# Side-chain changes in a nanobody against a Mesorhizobium winged-helix protein

The target is a winged helix-turn-helix domain-containing protein from an unclassified Mesorhizobium, and the sequence used may be just one domain of it. The binder is a nanobody of 116 residues.

Target sequence: MNVSKVISSIRSKSQKERDTMRARANEALAKGSVEARQLLDALDQYEAEERQQRIDHASSLPRAQLVIEAFKGHPMTENERNVVQALLDNPGLTSTGLSDKLGWGGQIWHKNFGTLCKNRIGSLWPAPYAEERDADFYCGVLADLSADHRWTIKPEAAEGFAALGLRPAKTT

Starting nanobody: EVQLVESGGGLVQAGGSLRLFCAASGFTVSEYLMAWLRQAPGKRREWVALINYDGTIKYADSVKDRFTISRDNAKNTVSLQMNSLKPEDTAIYFCARHDSVLGPLWGQGTQVTVSS

The predicted pose of the binder on its target:
């Protein structure tokens, strides 16, 4: 096995590909492969380096400025702007209420908002973890969700969007 | 060719002052968001002051009213005036250029040590 070439490729792989590499390395380790230990150690090192880089990035600027940079580096589509604007205009609505403002049915707003957050998470800060779902709560990086399922924009996110020219309209 | 070089660090007594300088080459400082960050022993690197291309200035709460960031476009430098220094200001100080597409570029850092 050419484990050195496999290790050198770790940085070019997707997260899904690295997960597959780890799973196969664990199987090979169970069968006594010494090279599998080397690959698992290299994967652990890569993940630790990536975690540290994200921590360093999250502290490199004030959060409002991180929002500005994230959305300048990955500009919003018209749909994404509408999703953000709906929240800015309507603090304290549910996902159903926000979806209705966009002419959508159901609870589609939070799925779209979560996706735009997820697509920029590397330029923001770590999302809160939802233990009930065993998954990251991507909407929670830019918005707060109340116990009665009502959404509000975080103050630093609102500040960042205002600097990008996206501000609340009048609400009644 | 693109480079940031910090200078002006040293040992200073609490209550004293220091001025840090950041010399940039290969780009124009007035075209970017420029920042000072610091890393104390055992802590993460964190921003302390920034000056944006439009002249907007922000400070971390821990240094507000004690530190002043400025830019000299003729010398292509950014500086940090640090007054009323405290032992907790002890850190390696880094100059950074931020770009929304390219990400941050760091200098090598300059050590500031504040003795009590």
């Amino acid at each position: 096995m050419n484990v050195s070439k496999v290790i050198s490729s770790i940085r070019s792989k997707s997260q899904k590909e690295r997960d597959t590499m780890r799973a196969r390395a664990n199987e090979a380790l169970a069968k006594g492969s010494v090279e599998a230990r080397q690959l698992l150690d290299a994967l652990d090192q890569y993940e630790a380096e990536e975690r540290q880089q994200r921590i360093d990035h999250a502290s490199s600027l004030p959060r409002a400025q991180l929002v500005i940079e994230a959305f300048k580096g990955h500009p919003m589509t018209e749909n994404e702007r509408n999703v953000v604007q709906a929240l800015l205009d309507n603090p304290g609505l549910t996902s159903t209420g926000l979806s209705d403002k966009l002419g959508w049915g159901g609870q589609i707003w939070h799925k779209n908002f979560g996706t735009l957050c997820k697509n920029r998470i590397g330029s923001l800060w770590p999302a809160p973890y939802a233990e009930e779902r065993d998954a990251d709560f991507y909407c929670g990086v830019l918005a707060d969700l109340s116990a009665d399922h009502r959404w509000t924009i975080k103050p630093e996110a609102a500040e960042g969007f205002a600097a990008l020219g996206l501000r609340p309209a009048k609400t009644t | 060719e693109v480079q940031l070089v910090e200078s002006g660090g040293g040992l200073v007594q609490a209550g004293g002052s220091l001025r840090l300088f950041c010399a940039a080459s290969g780009f124009t400082v007035s075209e970017y968001l420029m920042a000072w960050l610091r890393q104390a022993p055992g802590k993460r690197r964190e921003w302390v002051a920034l000056i944006n291309y439009d002249g907007t200035i922000k400070y971390a709460d821990s240094v507000k009213d004690r530190f002043t960031i400025s830019r000299d476009n003729a010398k292509n430098t950014v500086s940090l005036q640090m007054n009323s220094l405290k032992p907790e200001d002890t850190a390696i100080y880094f100059c950074a250029r931020h770009d929304s597409v390219l990400g941050p570029l760091w200098g090598q850092g300059t050590q500031v040590t504040v003795s009590s």

Residues are numbered sequentially along each chain, without an antibody numbering scheme. The site is a mostly helical stretch of the target from Ile55 to Gly73, with Leu61 and Pro62 in a loop. All structures and binding outcomes here were computed, not measured.

In the starting model, the nanobody's framework residues Leu37, Arg44, Arg45 and Trp47 lay against the target between Ile55 and Pro62, while its CDR loops reached Leu61, Pro62, Gln65, Glu69, Lys72 and the more distant Glu159. Each design was made from the best sequence so far, called the parent sequence, and compared with it.

## Design 1: His98 to Trp and Ser100 to Trp

Introducing His98 to Trp and Ser100 to Trp in CDR3 left predicted binding about the same. His98 had rested on the target's Leu61. Trp98 also reached His57, Leu66 and Glu69, and hydrogen-bonded to Ser60. Trp100 lay against Gly73 but gave up serine's contacts with Glu69 and Lys72, including a backbone hydrogen bond to Glu69. Gains and losses may have cancelled, and neither change was kept.

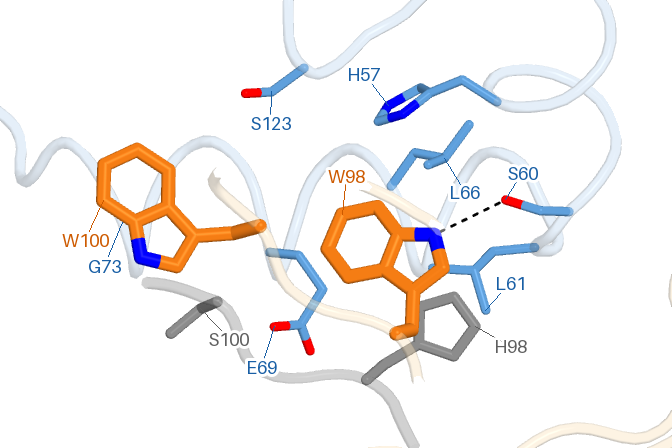
His98 to Trp and Ser100 to Trp, with old side chains in gray, new ones in orange, and target residues including Ser60, Leu61, Glu69 and Gly73 in blue. Only one of the repeated predictions is pictured each time, with dashes for its possible hydrogen bonds; only those that persist from model to model count as bonds in the text.

## Design 2: Leu33 to Thr and His98 to Asn

With Leu33 to Thr in CDR1 and His98 to Asn in CDR3, predicted binding deteriorated sharply. Leu33 had packed against the target's Gln65, and His98 against Leu61, but the variant could not be placed reliably. Smaller polar side chains may have covered this surface poorly, though neither change can be blamed individually.

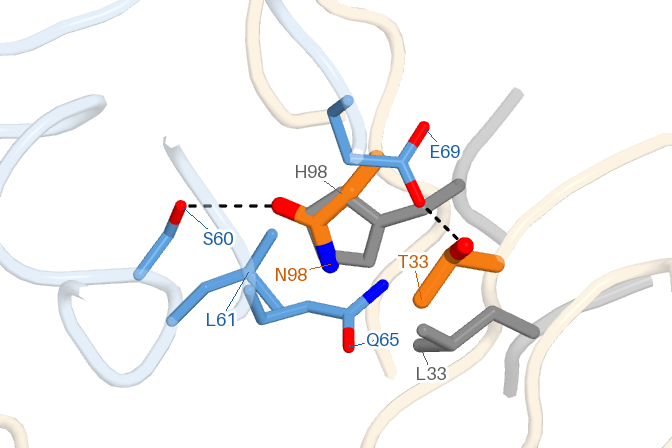
Leu33 to Thr and His98 to Asn, with the target's Leu61, Gln65 and Glu69.

## Design 3: Asp99 to Phe

For this binder, Asp99 to Phe in CDR3 was predicted to hinder binding severely. Asp99 had only grazed the target's Glu69, and no dependable arrangement emerged with phenylalanine. So slight a contact does not explain the loss. The aspartate may have helped shape the loop.

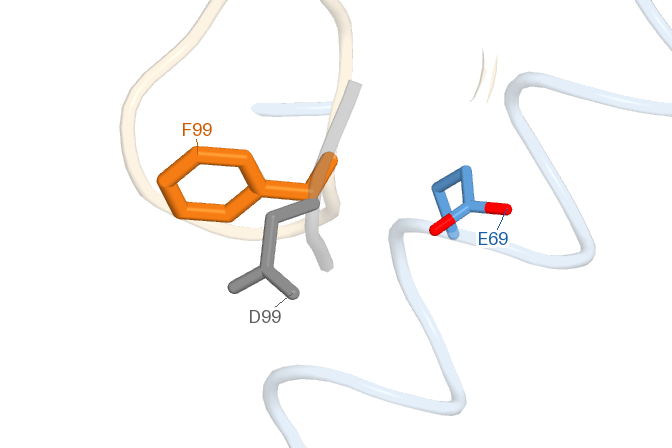
Asp99 to Phe, with the target's Glu69.

## Design 4: Ser100 to Leu

According to the model, Ser100 to Leu likely diminished binding greatly. Serine had fitted against the target's Glu69 and Lys72, with its backbone bonded to Glu69, whereas the leucine variant had no convincing placement. A branched, nonpolar group may suit these charged neighbors poorly. Size alone is an unlikely cause, since tryptophan was tolerated here in design 1.

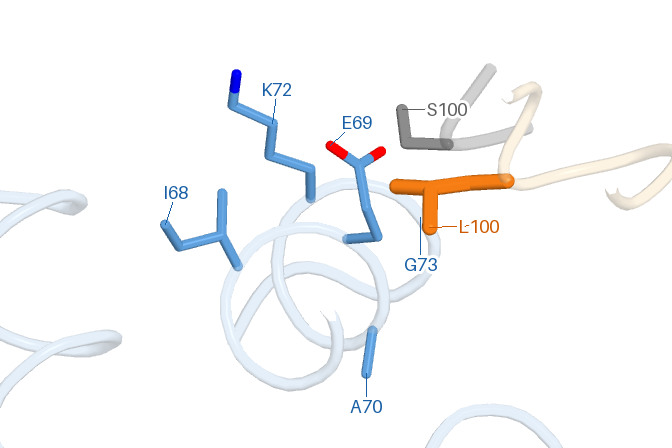
Ser100 to Leu, overlaid on the earlier design's pose, with the target's Glu69, Lys72 and Gly73.

## Design 5: His98 to Leu

The binder bearing His98 to Leu was expected to stick far less well than the parent sequence. Histidine's contact with the target's Leu61 might seem easy for another leucine to replace, yet the model found no trustworthy complex. Nonpolar character alone was apparently not enough at this position.

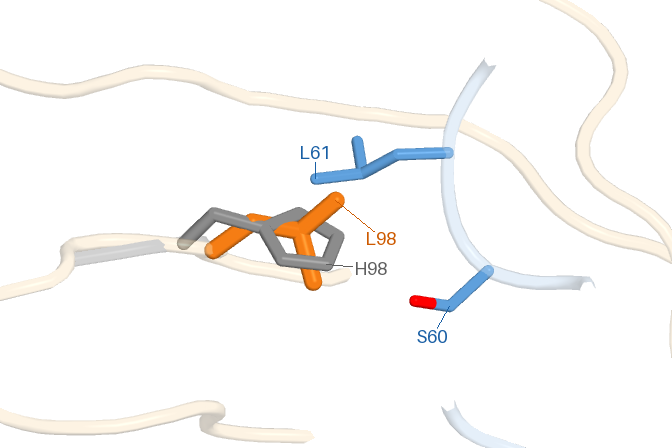
His98 to Leu, overlaid on the earlier design's pose, with the target's Ser60 and Leu61.

## Design 6: Lys58 to Phe

Introducing Lys58 to Phe in CDR2 lowered predicted binding drastically. Lysine had formed a salt bridge with the target's Glu159, and with phenylalanine the nanobody's position became uncertain. A rigid ring can neither pair with a charge nor donate an ordinary hydrogen bond, so the position may need a polar side chain.

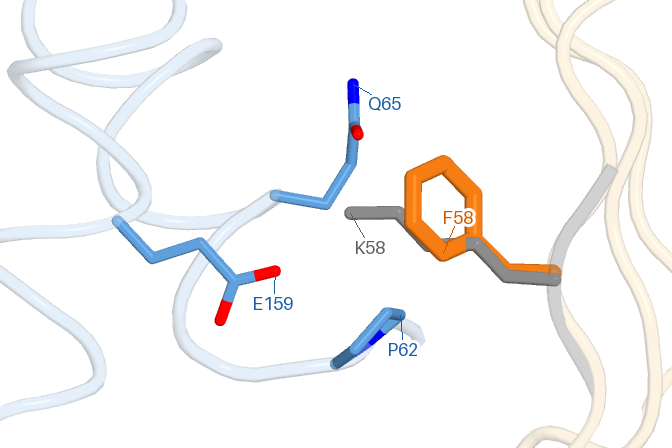
Lys58 to Phe, with the target's Pro62, Gln65 and Glu159.

## Design 7: Asn52 to Thr

With Asn52 to Thr in CDR2, predicted binding improved. Both side chains merely brushed the target's Gln65, and the differences lay elsewhere. The nanobody's Leu33 gained contact with Glu69, and its Ser100 backbone bonded to Ser123. Its Lys58 traded the Glu159 salt bridge for a hydrogen bond to Gln65, while its Arg44 lost contact with Ser59.

Threonine may have acted indirectly, by changing how the loops settled, and the salt bridge proved dispensable in the model. This design became the parent sequence.

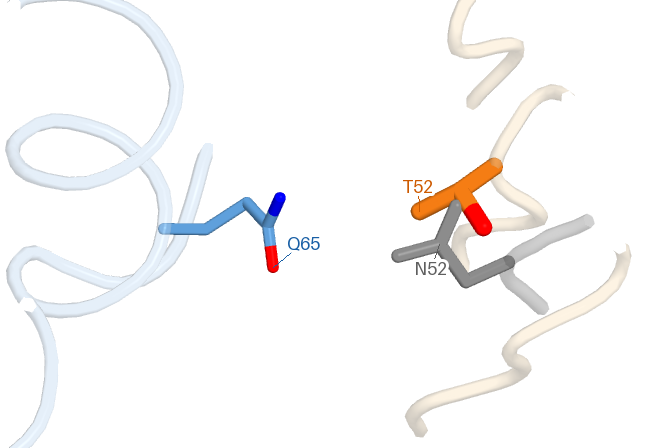
Asn52 to Thr, with the target's Gln65.

## Design 8: Leu33 to Gly

For this binder, Leu33 to Gly was predicted to be very damaging. Leucine had by now spanned the target's Leu61, Gln65 and Glu69, and without it no reliable complex formed in the model. Even polar residues offer carbon atoms to pack against. Glycine probably left that surface uncovered and may also have loosened CDR1.

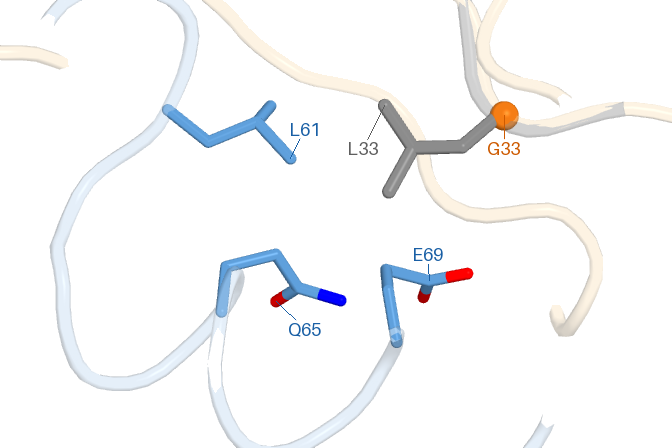
Leu33 to Gly, overlaid on the earlier design's pose, with the target's Leu61, Gln65 and Glu69.

## Design 9: Ser100 to Gly

The model indicated that Ser100 to Gly likely enhanced binding. Glycine gave up serine's packing on the target's Glu69 but retained the backbone hydrogen bond to Ser123, which needs no side chain. The neighboring Val101 of CDR3 came to rest on the target's Gly73, suggesting that glycine's flexibility let the loop sit more comfortably. The new parent sequence carried Thr52 and Gly100.

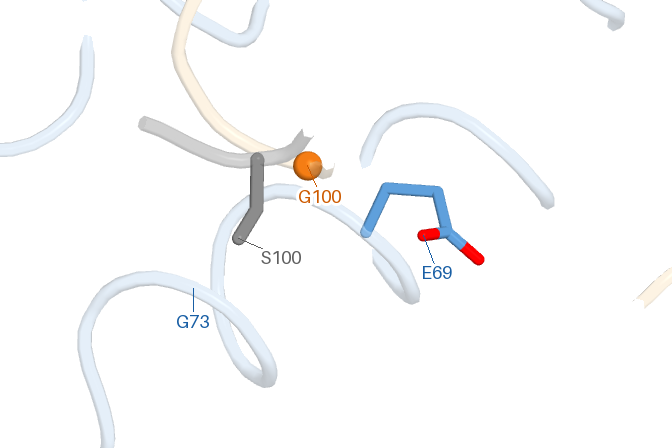
Ser100 to Gly, with the target's Glu69 and Gly73.

## Design 10: His98 to Arg

The binder bearing His98 to Arg was expected to stick much more weakly than the parent sequence. Histidine had lain against the target's Ser60 and Leu61, while the arginine variant gave no credible binding arrangement. The long, charged side chain was apparently not accommodated in this sequence, for reasons the contacts do not reveal.

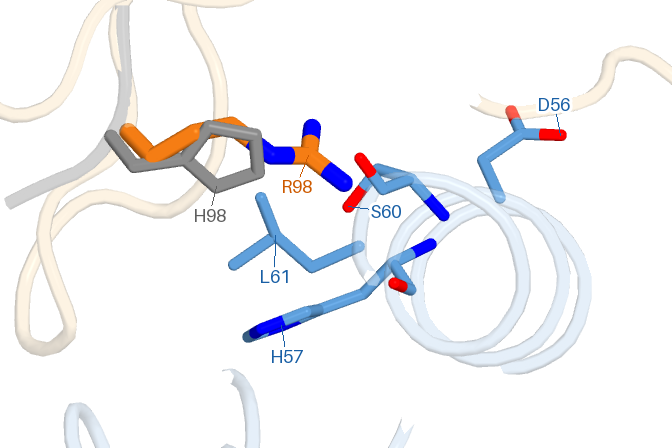
His98 to Arg, overlaid on the earlier design's pose, with the target's Asp56, His57, Ser60 and Leu61.

## Design 11: Lys58 to Gln

Introducing Lys58 to Gln left predicted binding essentially intact. Glutamine made a hydrogen bond to the target's Gln65, as lysine had, although the nanobody's Leu50 slipped away from that residue. A neutral polar side chain therefore seemed sufficient here. With no clear gain, the parent sequence stayed as it was.

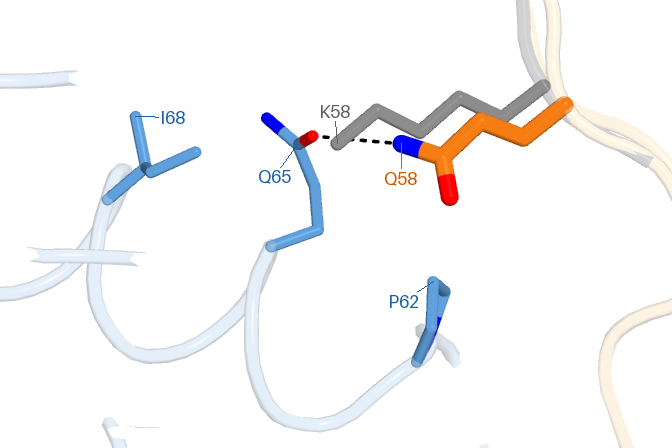
Lys58 to Gln, with the target's Pro62, Gln65 and Ile68.

## Design 12: Leu33 to Gln and Leu50 to Phe

With Leu33 to Gln in CDR1 and Leu50 to Phe in CDR2, predicted binding fell steeply. Leu33 had covered the target's Leu61, Gln65 and Glu69, and Leu50 had covered Pro62 and Gln65. The variant could not be positioned with confidence. Added polarity at 33, added bulk at 50, or both could have disturbed this shared patch.

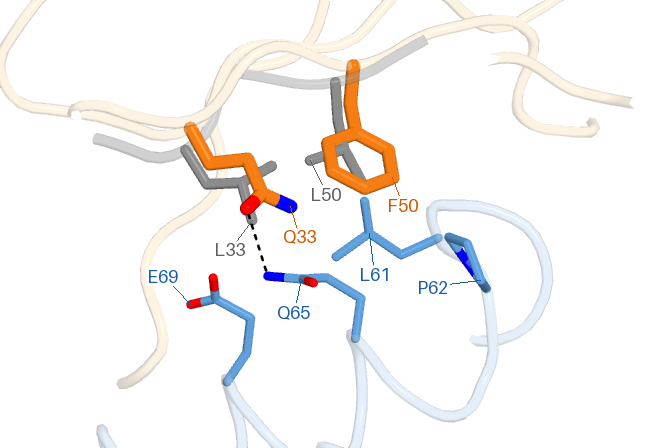
Leu33 to Gln and Leu50 to Phe, with the target's Leu61, Pro62, Gln65 and Glu69.

## Design 13: Tyr53 to Asp and Pro104 to Thr

For this binder, Tyr53 to Asp in CDR2 with Pro104 to Thr in CDR3 was roughly neutral for predicted binding. Asp53 replaced a hydrogen bond to the target's Lys72 with a salt bridge. Thr104 replaced packing on His57 and Ser60 with a hydrogen bond to His57. Meanwhile, the nanobody's Trp47 lost its backbone bond to Ser59, and Leu50 left Gln65. These losses may have offset the new polar contacts, and the pair was not kept.

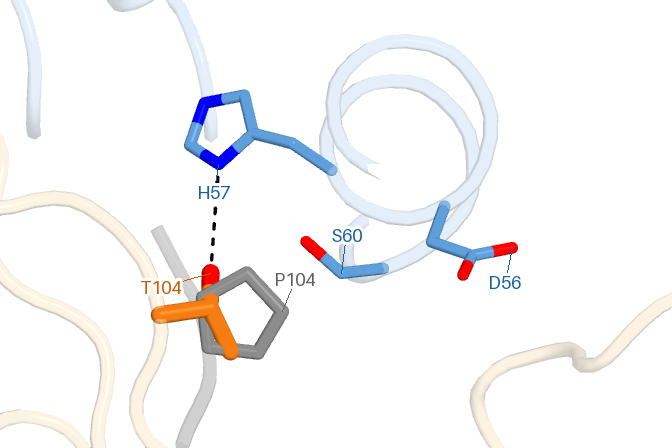
Pro104 to Thr, with the target's Asp56, His57 and Ser60.

## Design 14: His98 to Tyr

By the model's account, His98 to Tyr likely weakened binding a great deal. Histidine's packing on the target's Ser60 and Leu61 gave way to an unresolved placement. An aromatic ring was evidently no guarantee of a fit, although the tolerance of tryptophan in design 1 argues against a simple size limit.

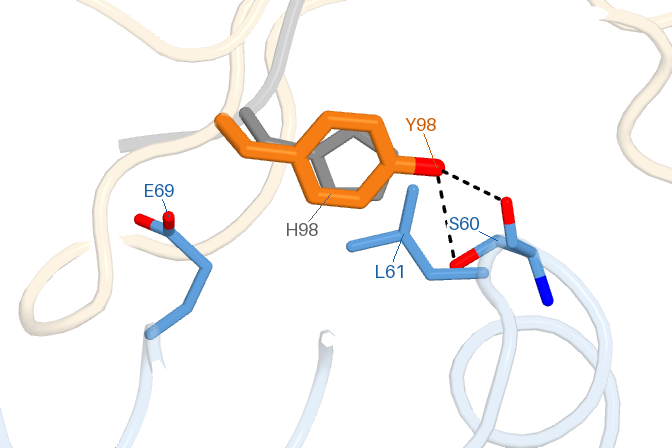
His98 to Tyr, with the target's Ser60, Leu61 and Glu69.

## Design 15: Gly100 to Leu

The binder bearing Gly100 to Leu was expected to stick less well than the parent sequence. Leucine packed on the target's Glu69, but the backbone bond to Ser123 disappeared, as did the contact between the nanobody's Val101 and Gly73. The added packing probably came at the expense of the loop's fit. Leucine had now fared worse than both serine and glycine here.

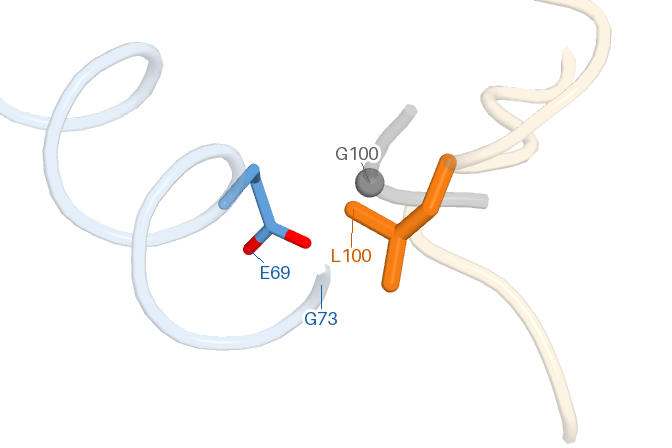
Gly100 to Leu, with the target's Glu69 and Gly73.

## Design 16: Lys58 to Gln and His98 to Arg

Introducing Lys58 to Gln and His98 to Arg together raised predicted binding. Arg98 kept histidine's packing on the target's Leu61 and added a hydrogen bond to Ser60 and a salt bridge with Glu69. Arginine suits such a spot, having a carbon chain for packing and a charged tip for polar partners. Gln58 only skimmed Pro62 and Gln65, without lysine's hydrogen bond. The nanobody's Leu33 drew away from Leu61 and Glu69, and Leu50 from Gln65.

In this same parent sequence, Arg98 alone had been strongly unfavorable and Gln58 alone neutral, so the gain belonged to the combination. Perhaps removing Lys58 allowed a shift that accommodated arginine. Both changes joined the parent sequence.

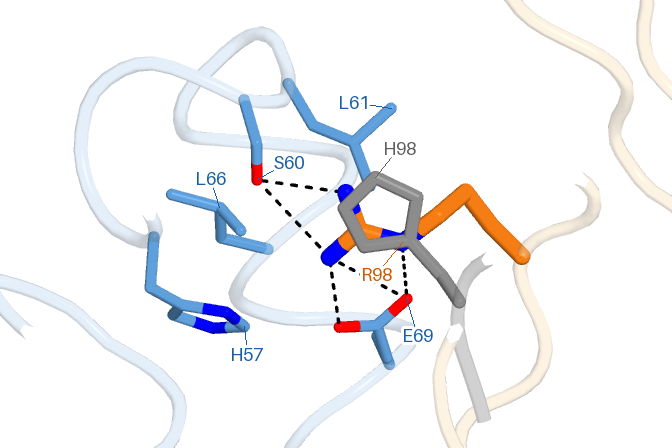
His98 to Arg, with the target's Ser60, Leu61 and Glu69.

## Design 17: Leu50 to Met

With Leu50 to Met, predicted binding declined. Methionine retained leucine's contact with the target's Pro62 and also reached Gln65. The nanobody's Gln58 gained packing on Pro62, and Arg98 on Glu69. These additions do not explain the decline, although methionine's greater flexibility may have carried a cost. Leu50 was retained.

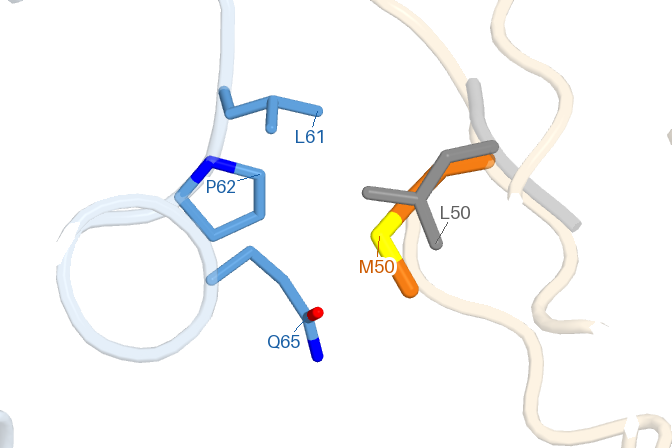
Leu50 to Met, with the target's Leu61, Pro62 and Gln65.

## Design 18: Gly100 to Glu and Val101 to Lys

For this binder, Gly100 to Glu with Val101 to Lys made little difference to predicted binding. The old CDR3 residues had by now made only glancing contact with the target. Glu100 packed on its Glu69, Lys72 and Gly73, while Lys101 found no lasting partner. Having both an acidic and a basic neighbor may have limited what glutamate could gain. Neither change was kept.

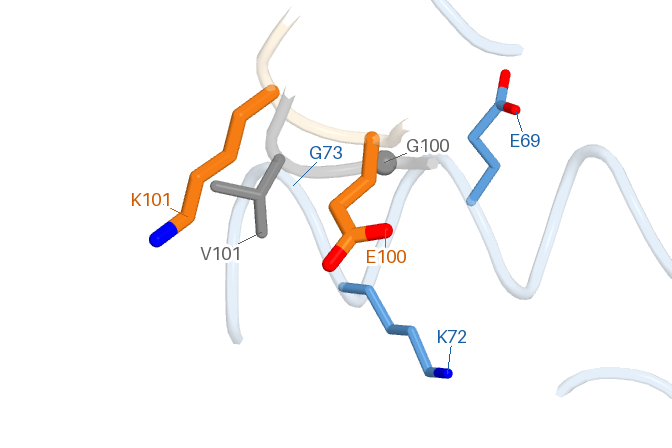
Gly100 to Glu and Val101 to Lys, with the target's Glu69, Lys72 and Gly73.

## The resulting nanobody

The best sequence overall was design 16, carrying Asn52 to Thr, Lys58 to Gln, His98 to Arg and Ser100 to Gly. Its predicted binding was far better than that of the starting nanobody, though confidence in the modelled interface was only moderate.

Final nanobody: EVQLVESGGGLVQAGGSLRLFCAASGFTVSEYLMAWLRQAPGKRREWVALITYDGTIQYADSVKDRFTISRDNAKNTVSLQMNSLKPEDTAIYFCARRDGVLGPLWGQGTQVTVSS

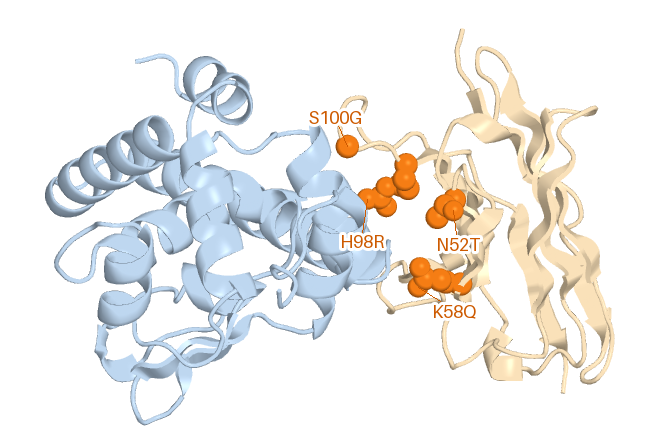
The final complex, with the target in pale blue, the nanobody in pale orange, and side chains that differ from the start as orange spheres.

## What the target wants from a binder

The predictions favored an interface centered on the target's Ser59 to Pro62. The nanobody's Arg45 and Trp47 made hydrogen bonds involving backbone atoms at Ser59, and Trp47 lay across Ser60, Leu61 and Pro62. Leu37 packed on Ser60, and Arg44 on Ile55 and Ser59. These framework positions were never varied, so their importance is inferred from their contacts.

In the nanobody's loops, the predictions favored leucine at 33, against the target's Gln65, and at 50, against Pro62. They favored arginine at 98, linking Ser60, Leu61 and Glu69, but only when accompanied by glutamine at 58. Threonine at 52 and glycine at 100 helped despite little direct contact, probably through loop shape.

The models argued against glycine at 33, methionine at 50, phenylalanine at 58 or 99, leucine or tyrosine at 98, and leucine at 100. Polar replacements at 33 also fared badly, though they were tried only in pairs. Extra contacts did not reliably improve predicted binding, and a change that failed alone could still be favored with the appropriate partner.